# Side-chain variants of a nanobody against a Fido domain protein

The starting design was a 118-residue nanobody (VHH) modelled against a largely helical surface of a Fido domain-containing protein from Acidimicrobiia.

Target sequence: MPTREVIYLELDDVLAIACEVLQLETDEILRVTDLGLADSAVARPRAGFGDEEFYPTIEAKAASLLFGLARNHAFIDGNKRIAVLATLQYLNSNGLDLDLAPVADAFRTVIRVASGDLPLEELTAWIRGRLRTLGSS

Starting nanobody sequence: ELQLVESGGGLVQAGGSLTVSCAASGFTFEFYAMGWSRQAPGKERELVAYITISGRTRYEDTVKGRFTISRDNAKNTLYLQMNSLKPEDTAMYYCARLNSRNFKPDYWGQGTQVTVSG

Modelled complex:
Amino acid sequence: MPTREVIYLELDDVLAIACEVLQLETDEILRVTDLGLADSAVARPRAGFGDEEFYPTIEAKAASLLFGLARNHAFIDGNKRIAVLATLQYLNSNGLDLDLAPVADAFRTVIRVASGDLPLEELTAWIRGRLRTLGSS
Amino acid sequence: ELQLVESGGGLVQAGGSLTVSCAASGFTFEFYAMGWSRQAPGKERELVAYITISGRTRYEDTVKGRFTISRDNAKNTLYLQMNSLKPEDTAMYYCARLNSRNFKPDYWGQGTQVTVSG
Repeated sequence: MPTREVIYLELDDVLAIACEVLQLETDEILRVTDLGLADSAVARPRAGFGDEEFYPTIEAKAASLLFGLARNHAFIDGNKRIAVLATLQYLNSNGLDLDLAPVADAFRTVIRVASGDLPLEELTAWIRGRLRTLGSS
Repeated sequence: ELQLVESGGGLVQAGGSLTVSCAASGFTFEFYAMGWSRQAPGKERELVAYITISGRTRYEDTVKGRFTISRDNAKNTLYLQMNSLKPEDTAMYYCARLNSRNFKPDYWGQGTQVTVSG
């Protein structure tokens, strides 16, 4: 899939999601969040060495984002839900949709990511199998 | 497959009230902001109200105080209660799933017609 321009989430996008999930205002989120860890997770899809990207495909970038947010405990609560919602926003912003049905199975997969039982490569494959083009029916 | 099916439109006298609803399927409704857009004859479609995943709402100035958006996540249903209707509210009303990052619609229903006479 050619990507002329990838739209990335920024820290503020993820903080807004956290506000919704935790039902907190912006200044409250800023006080209770490890911003360094949140920023590190948000930066993962851009990670690389020189001009080489560690995560060159859209599904690899999505997986790296989900993996980082689900595991690094930046937020006081809701880290897995924030990770899923951020990944959806990332994919939707890039013209893609992610099939989460059944949702219970999707969250079991995310639990395995968070506990260290699912490596990044398997998460990437799981996402790849569930990608859809936005507007497909 | 993703579906948004609106209902409840009709003919109503100016000053009257009407509730339109939208049944959603084929996606995880509670993970998305949702909204109502309308399109009057000869005009562009405009988003008139939205509601976030946590239930926060926003309205266009022309409908603020008269329209109330709400959602029932257990029933996968979005509502728009319209009070004090005016002839300029006459439009096709569309349910929309929104990108929660920028609140721009990424899916639409077929619409339900609301016509305000008088």

Residues are numbered sequentially along each chain, not by an antibody scheme. All three binding loops met the target. CDR1 lay against a hydrophobic patch, CDR2 gathered around target Glu20, and CDR3 reached target Asp13, Ser93, Asp97 and the C-terminal tail. Every structure and effect described here was computed, and none was measured. Each variant carried one mutation and was compared with the template, the best design up to that point.

## Target Glu20 and the hydrophobic patch

The first variant changed Ser54 to Lys in CDR2. The serine had rested against target Glu20, hydrogen bonding to it through both backbone and side chain. Computed binding went down sharply. No reliable pose emerged, so the cause was uncertain, but a complementary charge apparently could not replace the short, well-placed hydroxyl.

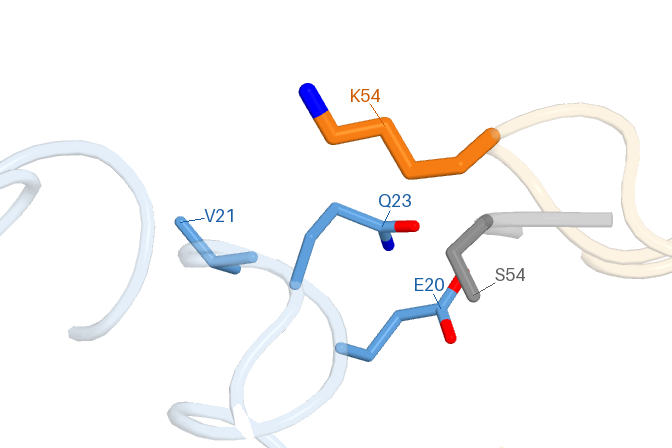
Ser54 to Lys, with the old side chain in gray, the new one in orange, and target Glu20, Val21 and Gln23 in blue. Only one of the repeated predictions is pictured each time, with dashes for its possible hydrogen bonds; the text follows the consensus of the predictions, so the two can differ.

In CDR1, Phe31 to Tyr added a hydroxyl to a ring nestled among target Leu85, Leu88, Leu100 and Phe107. The mutation was predicted to weaken binding greatly, and the nanobody could not be placed with confidence. Burying a polar group among these nonpolar side chains was probably costly.

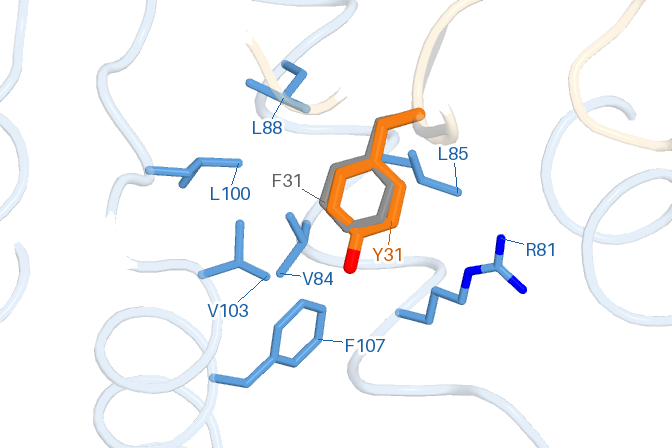
Phe31 to Tyr, overlaid on the template's pose, with target Arg81, Val84, Leu85, Leu88, Leu100, Val103 and Phe107.

## The target's acidic side chains

Arg56 to Met replaced a CDR2 residue that formed salt bridges with target Glu20 and Glu25 and a hydrogen bond to the backbone of target Leu24. A large fall in computed binding followed. Methionine only grazed Glu20. New packing of binder Phe31 on target Val84, and of binder Tyr32 on target Leu88, evidently did not repay the lost polar network.

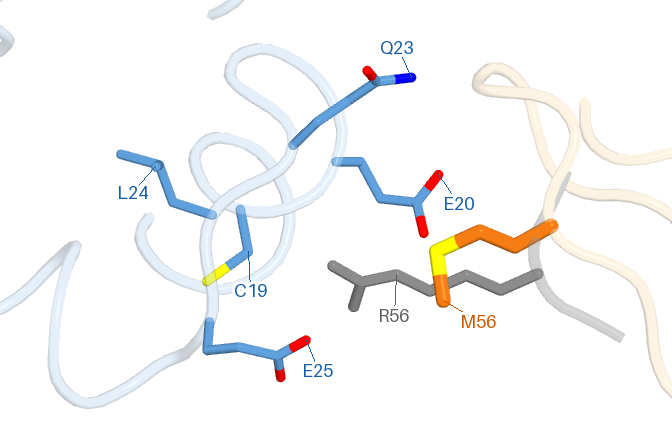
Arg56 to Met beside target Cys19, Glu20, Gln23, Leu24 and Glu25.

Arg101 to Glu reversed the charge of a CDR3 residue that lay against target Asp13 in a salt bridge. Predicted binding was much weaker, with no dependable model of the complex. The likely reason was that two repelling carboxylates had replaced an attractive pair.

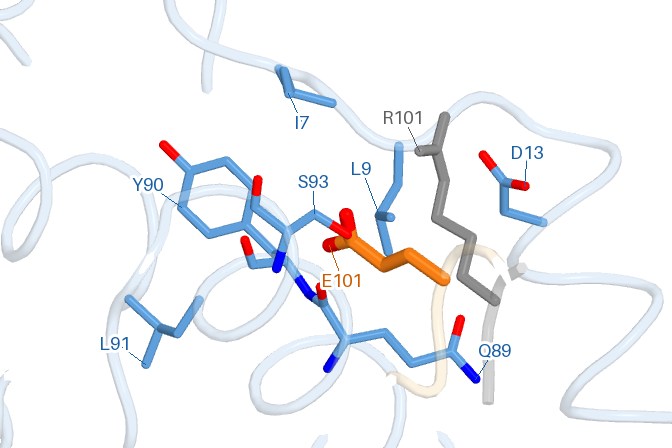
Arg101 to Glu, overlaid on the template's pose, with target residues including Asp13, Gln89 and Ser93.

Ser54 to Tyr put an aromatic ring in place of the serine that hydrogen bonded to target Glu20. Computed binding went down. The tyrosine leaned on target Glu20 and Val21 without those hydrogen bonds, while binder Phe31 and Ile53 gained contact with target Val84 and Leu85, respectively. The added packing may have offset part of the loss.

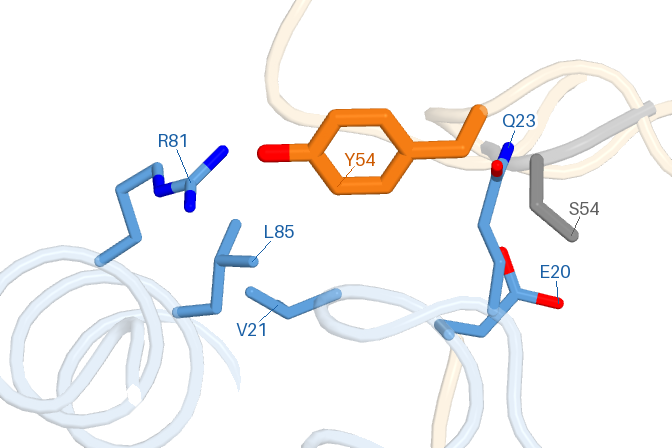
Ser54 to Tyr with target Glu20, Val21, Gln23, Arg81 and Leu85.

Ser54 to Asp kept the side chain facing target Glu20 short but made it acidic. This was predicted to weaken binding severely, and the binding mode was left unresolved. Aspartate normally cannot donate a side-chain hydrogen bond, and it probably repelled the glutamate as well.

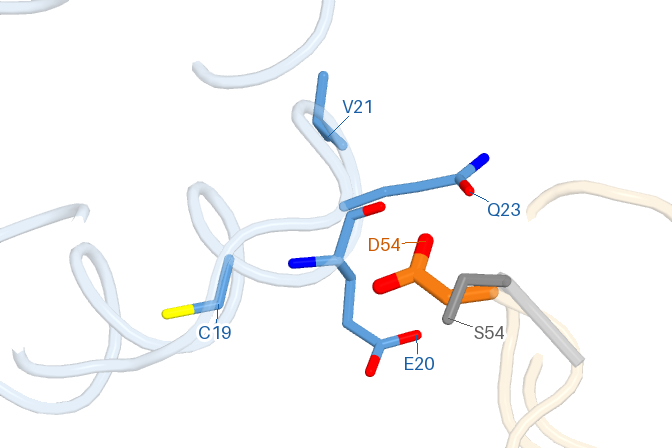
Ser54 to Asp, overlaid on the template's pose, with target Cys19, Glu20, Val21 and Gln23.

Arg56 to His substituted a polar ring for the arginine that linked target Glu20, Glu25 and the Leu24 backbone. Computed binding dropped. Histidine, shorter and mostly neutral, made only marginal contact with Glu20, suggesting that the site needed both reach and charge. The contacts did not explain why it cost less than methionine.

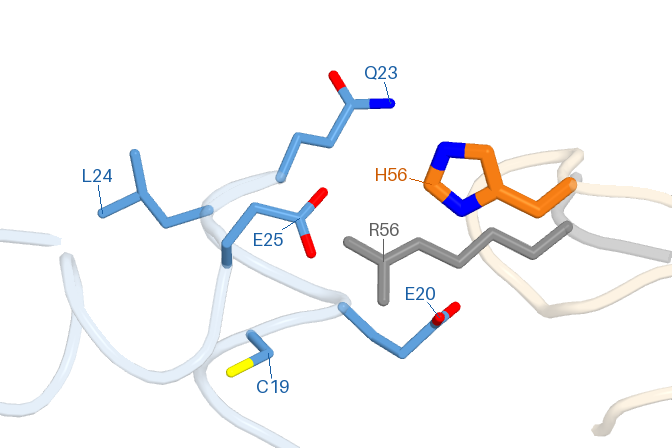
Arg56 to His near target Cys19, Glu20, Gln23, Leu24 and Glu25.

Ser54 to His offered target Glu20 a different hydrogen-bond donor in place of the serine hydroxyl. The variant lost much of its predicted binding and had no trustworthy pose. A ring presumably could not present its donor at the close range that suited serine.

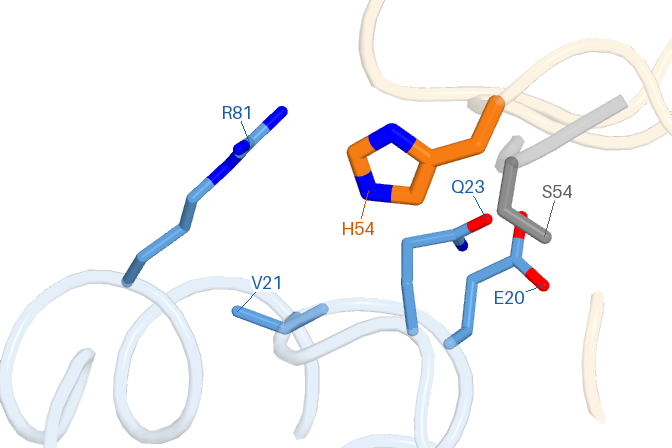
Ser54 to His with target Glu20, Val21, Gln23 and Arg81.

## Polar contacts of CDR3 and CDR1

Asn99 to Thr altered the CDR3 residue that hydrogen bonded to Ser93 on a target helix. Computed binding fell steeply. Threonine held no consistent contact with the target, and binder Arg56 lost its bond to the backbone of target Leu24. The new side chain may have been too small either to keep the Ser93 bond or to replace it with packing.

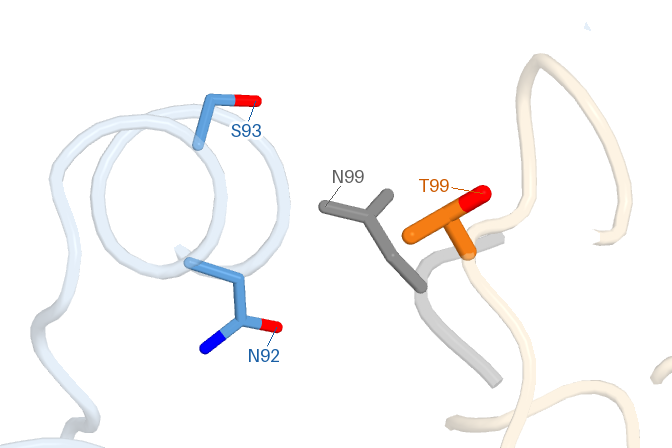
Asn99 to Thr opposite target Asn92 and Ser93.

Tyr32 to Thr shortened the CDR1 side chain that hydrogen bonded to Asp97 on a target strand. The mutation was predicted to weaken binding substantially, and no convincing arrangement of the complex was found. Threonine retained a hydroxyl but, without the ring, probably could not carry it as far as Asp97.

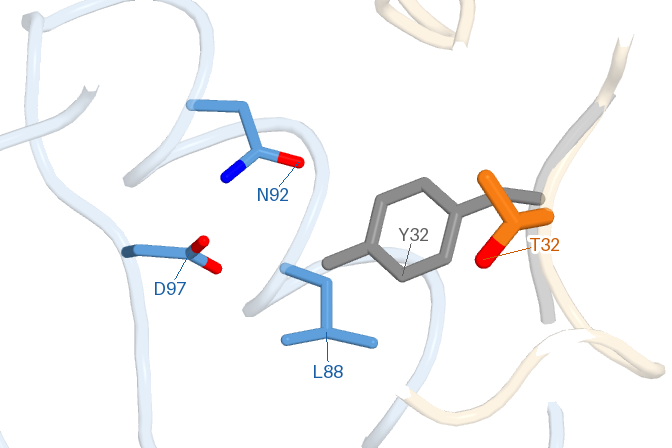
Tyr32 to Thr, overlaid on the template's pose, with target Leu88, Asn92 and Asp97.

Arg101 to Asn exchanged the salt-bridge partner of target Asp13 for a neutral amide. Computed binding went down by a wide margin. Asparagine hydrogen bonded to Asp13 and touched target Gln89. Elsewhere, binder Phe31 gained contact with target Val84, and binder Arg56 lost its bond to target Leu24. Together with the glutamate variant, this suggested that position 101 needed a positive charge, and that a neutral hydrogen bond was insufficient.

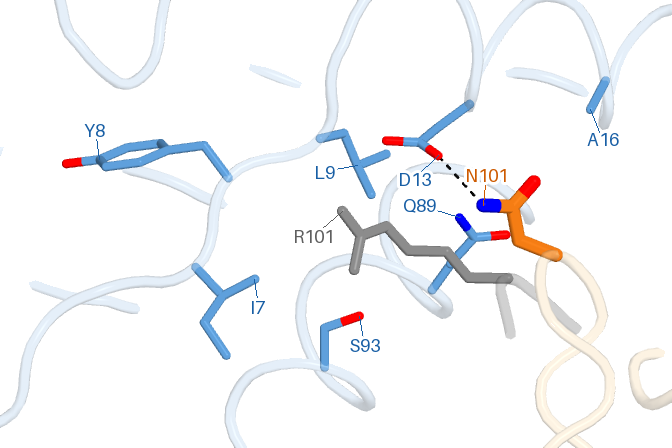
Arg101 to Asn with target residues including Asp13, Ala16, Gln89 and Ser93.

## Packing along the target's helices and tail

Ile53 to Pro changed a CDR2 residue that sat against target Glu20. Predicted binding was far weaker, and the nanobody's position became uncertain. Proline restricts the backbone and lacks an amide hydrogen, so it may have disrupted the loop through which binder Thr52 and Ser54 held Glu20.

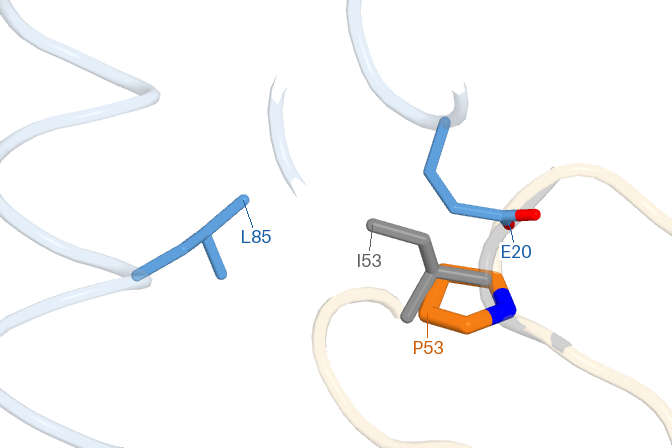
Ile53 to Pro, overlaid on the template's pose, with target Glu20 and Leu85.

Tyr107 to His placed a smaller ring at the end of CDR3, where tyrosine had lain against target Gly135 and hydrogen bonded to its backbone. Computed binding declined. Histidine merely brushed Gly135, probably because it could not span the same distance.

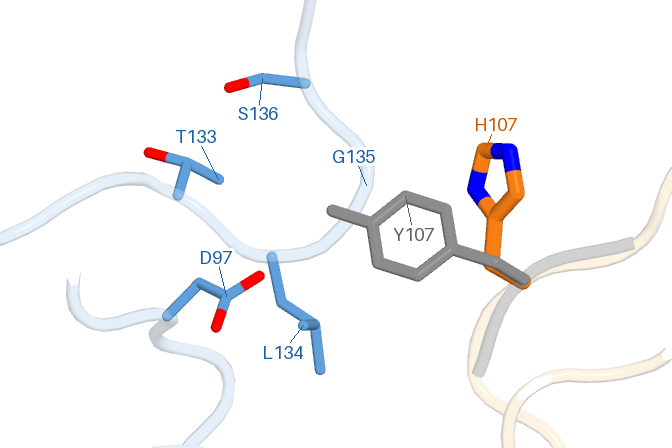
Tyr107 to His with target Asp97, Thr133, Leu134, Gly135 and Ser136.

Thr28 to Val swapped a hydroxyl for a methyl group on the CDR1 residue touching target Val103. The mutation was predicted to strengthen binding, and this variant became the template. Valine kept the Val103 contact, and binder Arg101 gained packing against target Gln89. A fully nonpolar side chain of the same shape likely matched Val103 better, with no hydroxyl to strip of water.

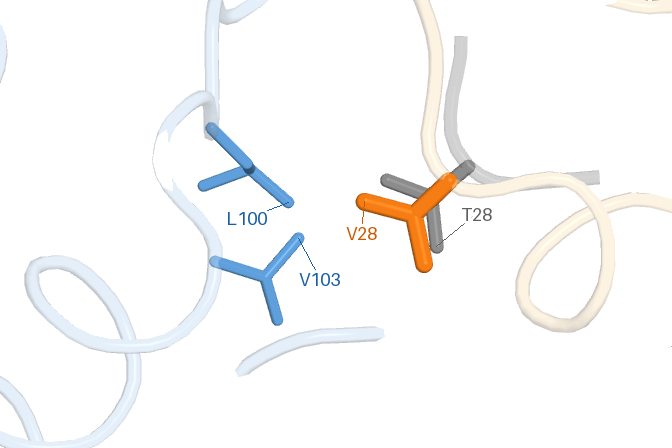
Thr28 to Val beside target Leu100 and Val103.

On the template carrying Val28, Asn99 to Ile put a hydrocarbon side chain where the amide had hydrogen bonded to target Ser93. Computed binding went up, and the mutation was kept. Isoleucine packed against target Asn92 and Ser93, although binder Arg101 lost its contact with target Gln89. Isoleucine branches like threonine, so its greater length and nonpolar surface probably accounted for their opposite outcomes.

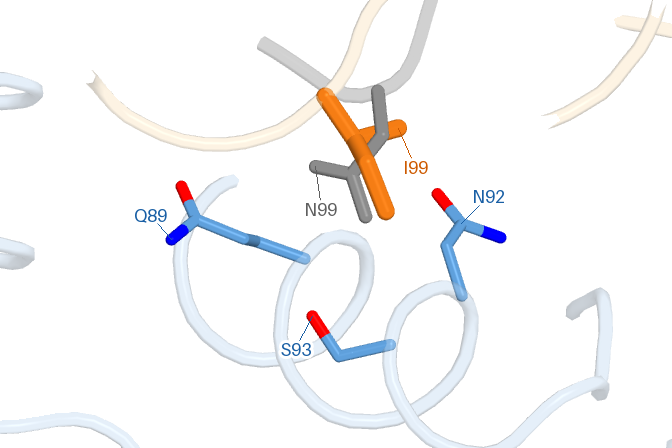
Asn99 to Ile with target Gln89, Asn92 and Ser93.

## The whole interface

The best design combined Thr28 to Val with Asn99 to Ile. It was predicted to bind far more strongly than the starting design, and its interface was modelled with confidence.

Final nanobody sequence: ELQLVESGGGLVQAGGSLTVSCAASGFVFEFYAMGWSRQAPGKERELVAYITISGRTRYEDTVKGRFTISRDNAKNTLYLQMNSLKPEDTAMYYCARLISRNFKPDYWGQGTQVTVSG

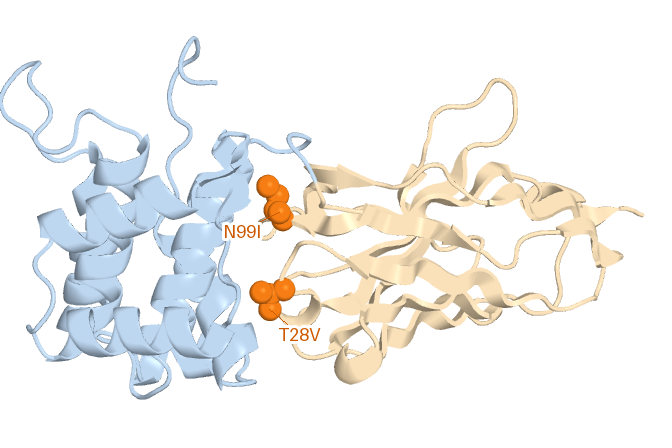
The final complex, with the target in pale blue, the nanobody in pale orange, and binder Val28 and Ile99 as orange spheres.

Against the target's acidic residues, the predictions favored long, positive side chains and compact hydrogen-bond donors. Binder Arg56 paired with target Glu20 and Glu25, binder Arg101 with target Asp13, and binder Arg97, which was never varied, with target Asp97. Binder Thr52, Ile53 and Ser54 held Glu20 through hydroxyl and backbone hydrogen bonds, and every replacement tried for Ser54 lowered computed binding. Tyrosine was preferred to shorter residues at binder position 32, facing target Asn92 and Asp97, and at position 107, although the latter was not among the final design's contacts.

Nonpolar side chains were favored at binder Phe31 in the leucine-rich patch, Val28 against target Val103, and Ile99 against target Asn92 and Ser93, where packing outperformed a hydrogen bond despite the polar partners. The predictions argued against removing the charge at binder positions 56 or 101, facing target carboxylates with acidic residues, enlarging Ser54, adding a hydroxyl to Phe31, and placing proline at position 53 or threonine at position 99.